Substitutions in a helical minibinder against a Sphaerochaeta phosphotransferase IIA component

An arginine projecting from a target helix, ringed by acidic binder side chains, was the most distinctive residue of the site. The target was the mannitol/fructose-specific IIA component (Ntr-type) of a Sphaerochaeta phosphotransferase system, and the binder was an 89-residue miniprotein that met it with two helices. All structures were computer models, and effects on binding were predicted from them rather than measured.

Target sequence: MAGICDLLDKQCILLDMDCQDLQQILKSLLTTISEAHPQQAPAPMMEKVLTNPGFSTVCMGFGCAISHARCTEMKKTFIAVARLSPPLDLGADDKLPVALFFLLVGPQSSPLFHIKILSRIARLLHASEFRKGLLQAKTSEDFHQLICNKEQ

Starting binder sequence: DDERERRLRRNEEEGDEQVERALDRMEEEAEEIYRDFEERLKKLGDGSEEAKELRREMDRFLDELDERFEMKLKMMFLLQMMEQARRRQ

The two are predicted to dock like this:
């Protein structure tokens, strides 16, 4: 079963992003998915995904959020991540601004896989030392390797 | 002291394990229900009114499941936050 390590392209890890609001984060992440995977997630498709009314954003706390959607036009699942600097206030219950923002988008036809990946992302982010490691990673490659090691 | 700290650490680990088991149960339940929808859909003709109604029911189930998972994920982090706040006192 493919996991976060396999679904997250290093090109889709955007470090030290200065974003003004949620829409800017989502647009940046969907754009990088289309650049990394132009055949499977072309830019016109990602623009429709950006306006999908089924998008949901969960601010879990400790500076972490996941935004996700299932879309009828997609045939594959993609993950992208932004580390925000400065962290952005997205209304989390613990009042902490979000620094680690994960995006999960995939096919409407694969709902169980979607939920399993959503759960895996949250489980990884639940570990406090892991969150600290992601915040301190120097490169997208180091960031990616931390995820792959933790998932094993 | 050290014994008190060990007890608190064990309690936190047990709480984490209970949340993990709850997520696993929700995933297993969802898989069983979704497979039942898929099997029932296979027995109906494509495009039949019955198949369309069943797909709508399946979509509603999946939307509700998303909400339940999101709430459980938030609770998992909330419990960790509450434990950290308690330790500061």
């Amino acid at each position: 079963m493919a996991g976060i390590c396999d679904l997250l392209d290093k090109q889709c890890i955007l470090l030290d992003m200065d974003c003004q609001d949620l829409q800017q984060i989502l647009k940046s992440l969907l754009t990088t998915i289309s650049e990394a995977h132009p055949q499977q997630a072309p830019a016109p498709m990602m623009e429709k995904v950006l306006t999908n009314p089924g998008f949901s954003t969960v601010c879990m706390g400790f500076g972490c959020a996941i935004s996700h959607a299932r879309c009828t036009e997609m045939k594959k699942t993609f993950i992208a991540v932004a580390r925000l600097s400065p962290p952005l206030d997205l209304g989390a219950d613990d009042k902490l601004p979000v620094a680690l923002f994960f995006l999960l988008v995939g096919p409407q036809s694969s709902p169980l896989f979607h939920i399993k990946i959503l759960s895996r992302i949250a489980r990884l982010l639940h570990a406090s030392e892991f969150r600290k490691g992601l915040l301190q990673a120097k490169t997208s490659e180091d960031f990616h390797q931390l995820i792959c090691n933790k998932e094993q | 002291d050290d014994e008190r700290e060990r007890r608190l650490r064990r309690n936190e680990e047990e709480g984490d394990e209970q949340v993990e088991r709850a997520l696993d149960r929700m995933e297993e339940e969802a898989e069983e229900i979704y497979r039942d929808f898929e099997e029932r859909l296979k027995k109906l003709g494509d495009g039949s009114e019955e198949a369309k109604e069943l797909r709508r029911e399946m979509d509603r189930f999946l939307d509700e499941l998303d909400e339940r998972f999101e709430m459980k994920l938030k609770m998992m982090f909330l419990l960790q936050m509450m434990e950290q706040a308690r330790r500061r006192q």

Each variant was made from, and compared with, the current lead, initially the starting design.

1. E70->M was predicted to weaken binding to the target. On the binder's second helix, E70 had hydrogen-bonded to target S56 and H68. Methionine lay against target V58, I66, H68 and L118 but made neither bond, suggesting that added nonpolar contact could not replace the polar pairing.

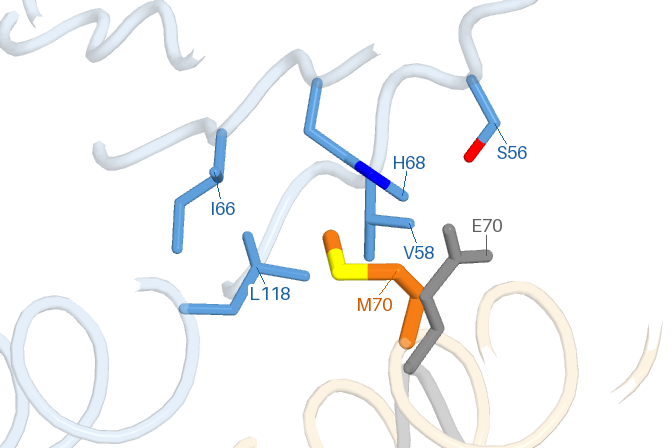
E70->M near target S56, V58 and H68, with the old side chain gray, the new one orange and target residues blue. Each close-up shows one of several predicted models, with close polar atoms joined by dashes; the text goes by what most predictions agree on, which may be fewer bonds.

2. For F77->Y, the prediction was much worse binding. F77, on the second helix, had nestled among target M60, F62, L125 and H126. Tyrosine hydrogen-bonded to target D94 and left L125 and H126, so satisfying its hydroxyl may have drawn the ring from a largely nonpolar seat.

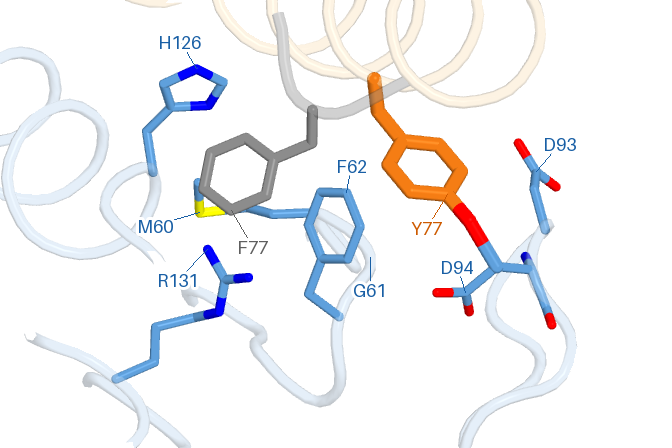
F77->Y with target M60, F62, D94 and H126.

3. With D16->E + L23->D + D63->A, the binder's modelled hold on the target loosened. None of the new residues made a lasting contact. On the first helix, L23 had leaned on target R123, and the salt bridges from binder D24 and E27 to that arginine disappeared too. Another carboxylate may have overcrowded this acidic cluster, although its effect was not isolated.

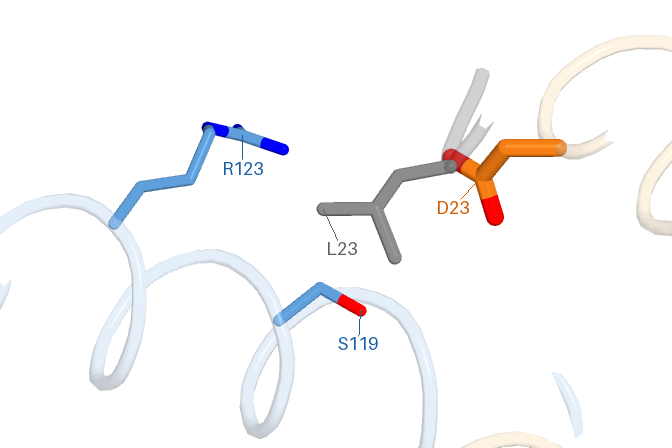
L23->D with target S119 and R123.

4. F69->L strengthened predicted binding. This second-helix position exchanged a contact with target I115 for one with L118. The smaller, branched side chain may have fitted the target helix better than a rigid ring. This variant became the current lead.

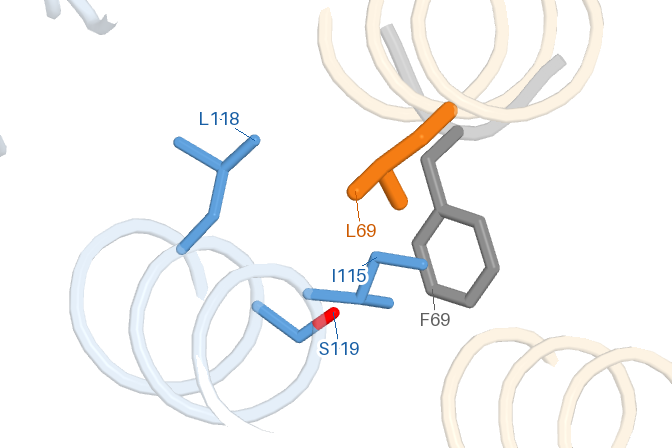
F69->L beside target I115, L118 and S119.

5. For G15->T + E20->D + L78->F, the computed result was little change. On the first helix, E20 had rested against target R123, whereas aspartate formed a salt bridge and a backbone hydrogen bond with it. Binder position 15 still only grazed target H126, and position 78 had no stable partner. The set was not kept.

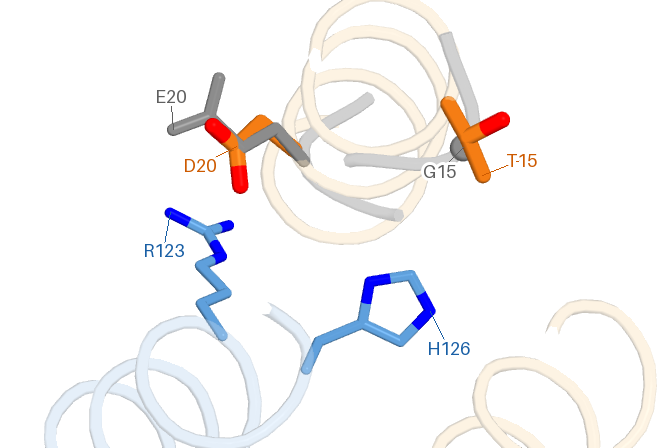
E20->D and G15->T with target R123 and H126.

6. With E20->D + E31->D + D59->E, the predicted hold loosened. Binder D20 paired with target R123, D31 traded contact with target L112 for a salt bridge to K116, and E59 only brushed target R70 and Q108. Elsewhere, binder Y34 left target P111, D66 lost its bridge to target R70, and M76 lost its backbone hydrogen bond to target H126. Conserving charge thus did not conserve the interface.

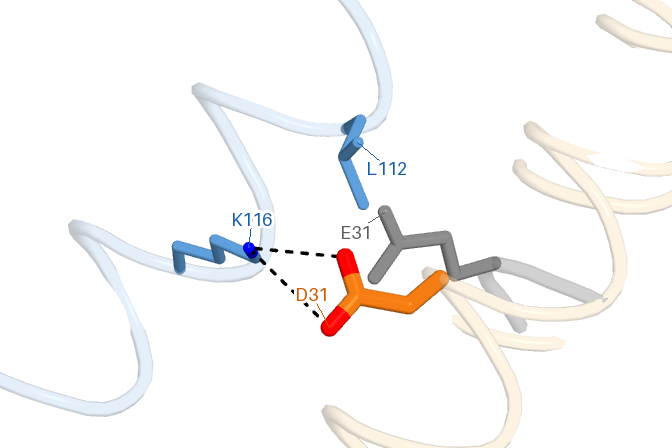
E31->D beside target L112 and K116.

7. E12->G + D66->I + L78->F was predicted to strengthen binding. On the second helix, position 66 gave up a salt bridge to target R70 for nonpolar contact with I115, while binder D59 and D63 took over the pairing with R70. Glycine removed hydrogen bonds to target S128, and F78 made no persistent contact. The rearrangement around position 66 was a plausible but unisolated cause, and all three substitutions entered the current lead.

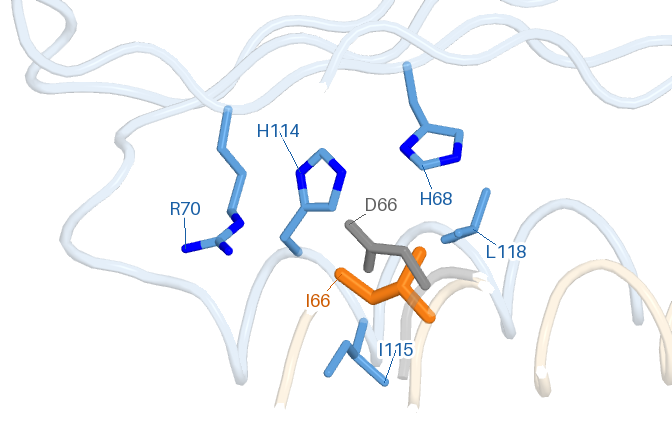
D66->I among target H68, R70, H114 and I115.

8. For E20->A + A30->T + L62->Y, the prediction was essentially no change. Binder A20 still touched target R123 without a salt bridge, T30 met target L112, and Y62 hydrogen-bonded to target R70 while contacting P111 and I115. Binder D59 and D63 lost their bridges to R70, so gains and losses may have cancelled. The current lead was retained.

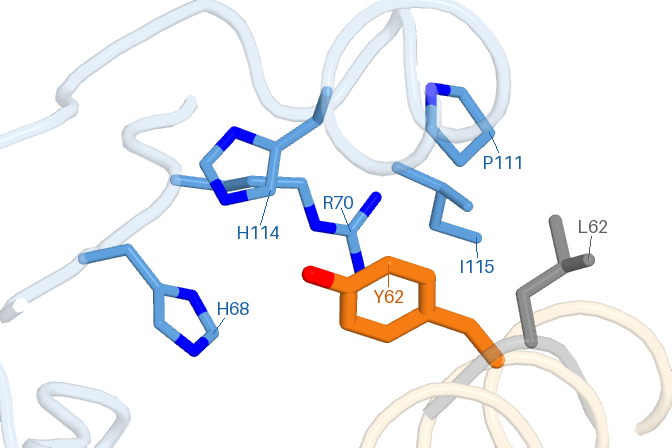
L62->Y with target R70, P111 and I115.

9. With E70->M, now made in the updated lead, the modelled hold loosened again. Methionine reached target V58, H68 and L118 but forfeited the hydrogen bonds to S56 and H68. The same result in two backgrounds supported a preference for a hydrogen-bond acceptor here.

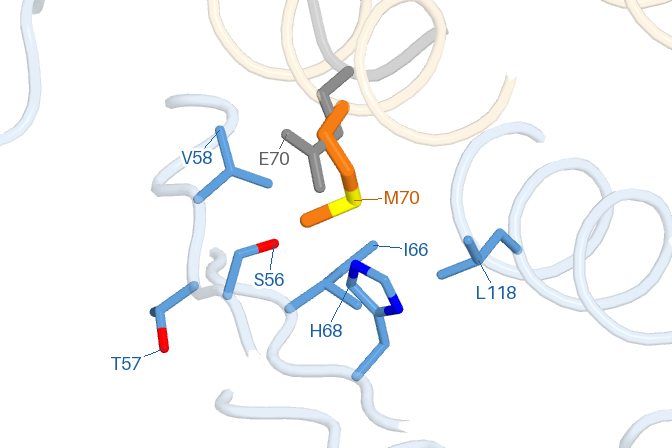
E70->M with target S56, V58, H68 and L118.

10. A30->E + Y34->L + L69->F greatly weakened predicted binding. On the first helix, E30 found no stable partner, and L34 kept target L112 but lost P111. The restored F69 touched target L118 and A122, while binder I66 left target I115 and D63 lost its bridge to target R70. The direction agreed with variant 4, but the size of the loss could not be assigned to one substitution.

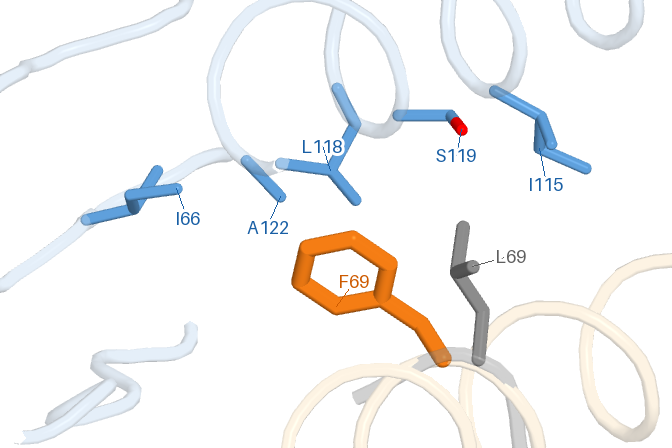
L69->F near target I115, L118 and A122.

11. For L23->N, the expected result was worse binding. Asparagine lay against target S119 instead of R123, binder D24 lost its bridge to R123, and binder E27 lost its hydrogen bond to S119. Leucine probably supported the arginine's aliphatic stem, helping to position its charged tip among the acids.

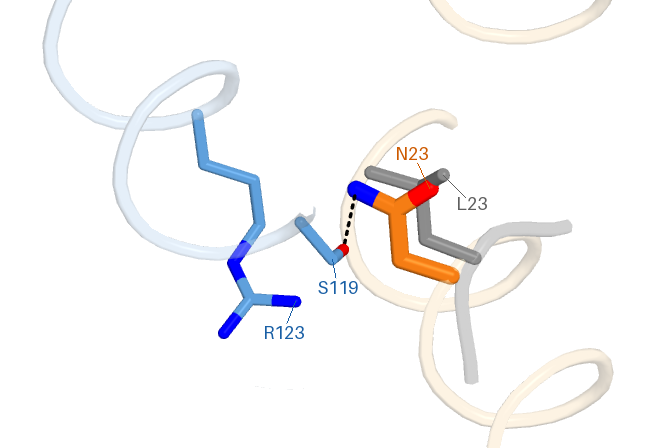
L23->N beside target S119 and R123.

12. With V19->I, the computed hold was about the same. Neither side chain at this first-helix position engaged the target consistently, so the extra carbon apparently had little to act on. Valine was kept.

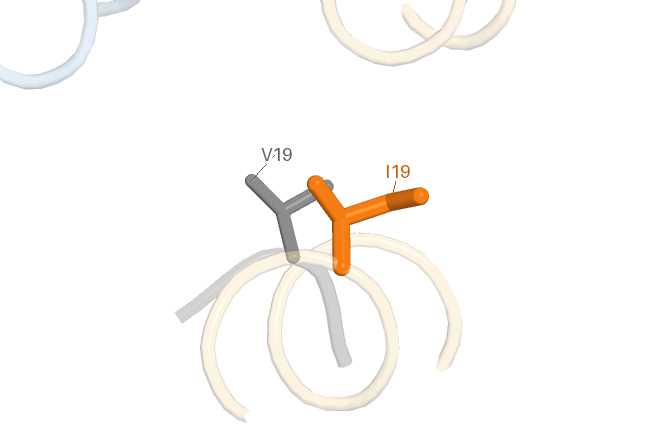
V19->I, with no target residue near enough to be drawn.

13. M81->K left predicted binding essentially unchanged. Late in the second helix, lysine preserved the contact with target F62 and also touched D94, without a salt bridge. Its long hydrocarbon stem may have stood in for methionine. The substitution was not carried forward.

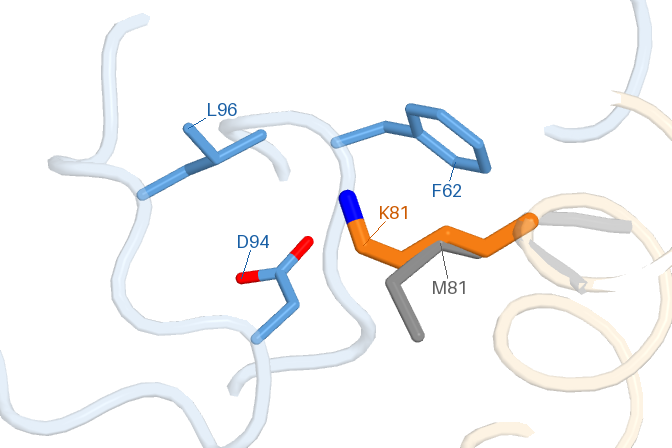
M81->K with target F62, D94 and L96.

14. For E20->R + L62->R + I66->R, the prediction was much worse binding. Binder position 20 lost its salt bridge to target R123, R62 brought positive charge close to target R70, and position 66 moved from target I115 to H68. Bridges from binder E27 and D59 also vanished. Repulsion from the target's arginines was a reasonable explanation, though the individual effects were not separated.

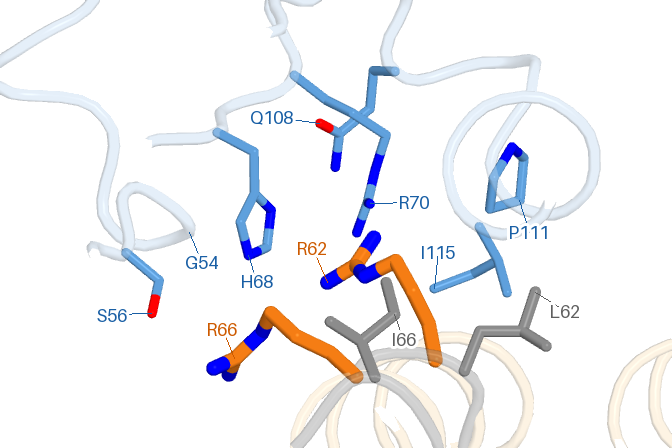
I66->R and L62->R near target H68, R70, P111 and I115.

15. With L23->F, the predicted hold loosened. Phenylalanine rested on target R123 just as leucine had, so the contacts did not explain the loss. Together with variant 11, this suggested that shape mattered here as well as nonpolar character.

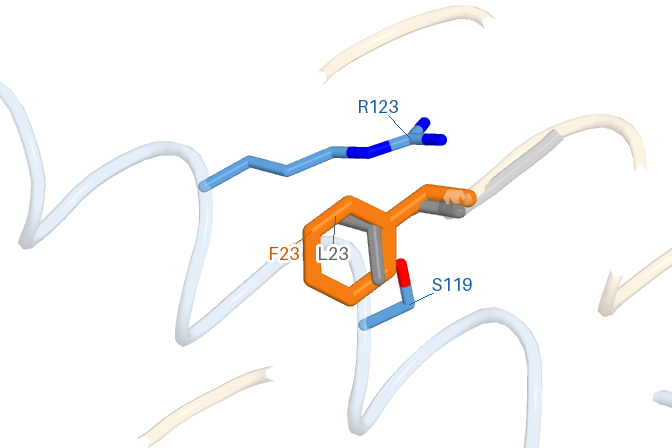
L23->F with target S119 and R123.

16. E31->F left modelled binding about the same. On the first helix, glutamate had touched target L112 and formed a salt bridge with K116, whereas phenylalanine only skimmed L112. That ion pair apparently contributed little, as is common when water competes for the charges. Glutamate was retained.

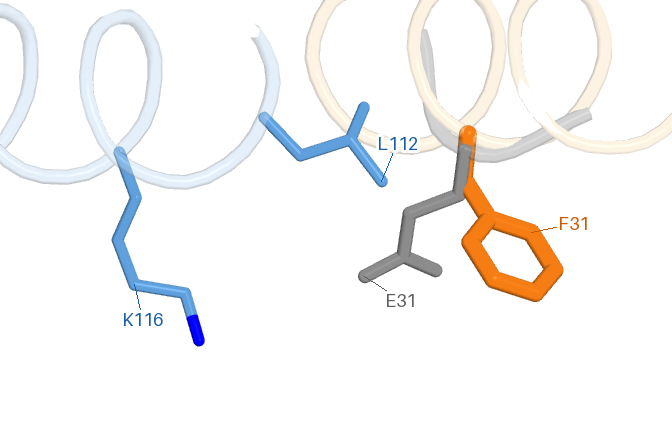
E31->F near target L112 and K116.

17. For L69->M, the prediction was little or no change. Methionine contacted target I115 and S119 in place of L118, which suggested that an aliphatic side chain mattered more than the particular partner. Leucine stayed in the current lead.

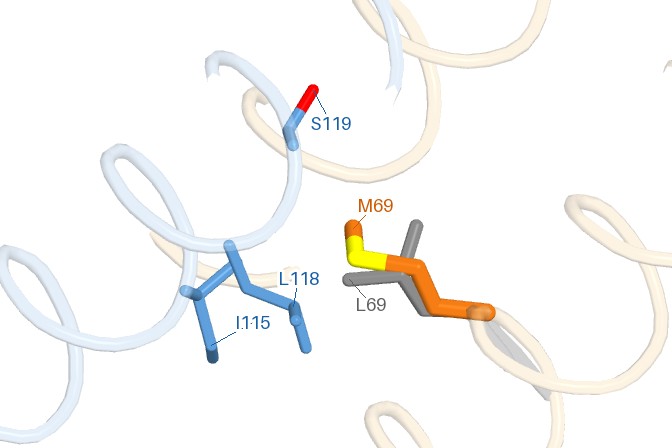
L69->M beside target I115, L118 and S119.

18. With L23->P + L62->A + F77->V, the computed hold loosened sharply. Binder F77 had contacted target M60, F62, C64, L125 and H126, but valine reached only M60 and G61. Binder A62 still touched target P111, and P23 target R123, although binder E20 lost its bridge to R123 and E27 its hydrogen bond to target S119. An underfilled pocket and a proline-distorted helix could both have contributed.

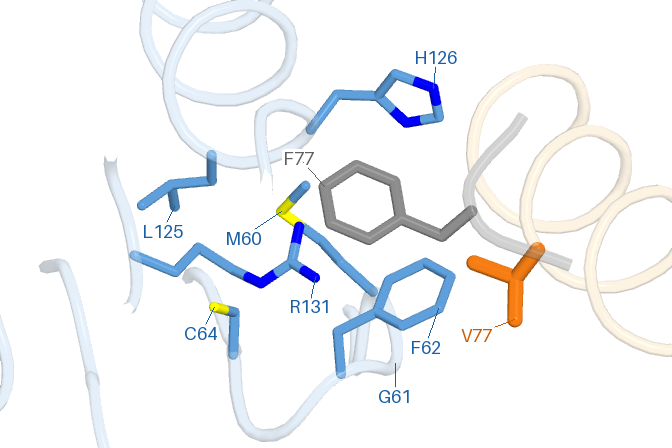
F77->V among target M60, G61, F62, L125 and H126.

The best design overall was variant 7, which carried E12->G + D66->I + L78->F on top of F69->L. It was predicted to bind better than the starting design, and its interface was modelled with confidence.

Final binder sequence: DDERERRLRRNGEEGDEQVERALDRMEEEAEEIYRDFEERLKKLGDGSEEAKELRREMDRFLDELIERLEMKLKMMFFLQMMEQARRRQ

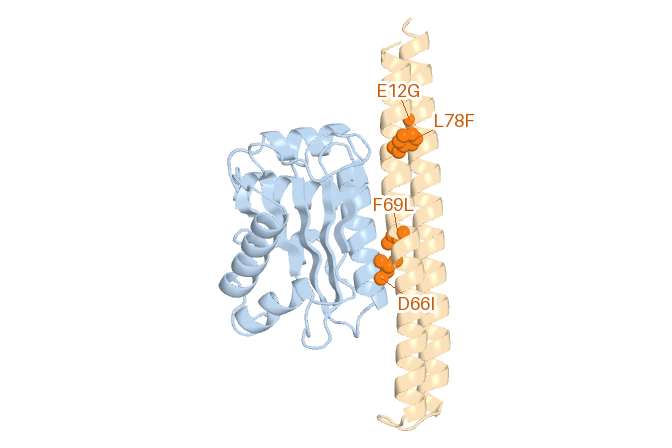
The final complex, with the target pale blue, the binder pale orange and side chains that differ from the start as orange spheres.

Taken together, the predictions favored a nonpolar second-helix face with well-placed acids. They preferred phenylalanine at binder position 77, among target M60, F62, L125 and H126, and glutamate at 70, bonded to target S56 and H68. Leucine or methionine suited position 69. Isoleucine at 66 against target I115, with binder D59 and D63 pairing with target R70, was favored as part of a combined change. On the first helix, the preference was leucine at 23 against target R123, flanked by binder acids such as D24 and E27.

Binder positions 19, 31 and 81 tolerated the single substitutions tried. The predictions disfavored methionine at 70, tyrosine at 77, phenylalanine at 69, and asparagine or phenylalanine at 23. They also went strongly against combinations that placed arginines opposite the target's own, or that joined a helix proline with smaller nonpolar side chains at the interface.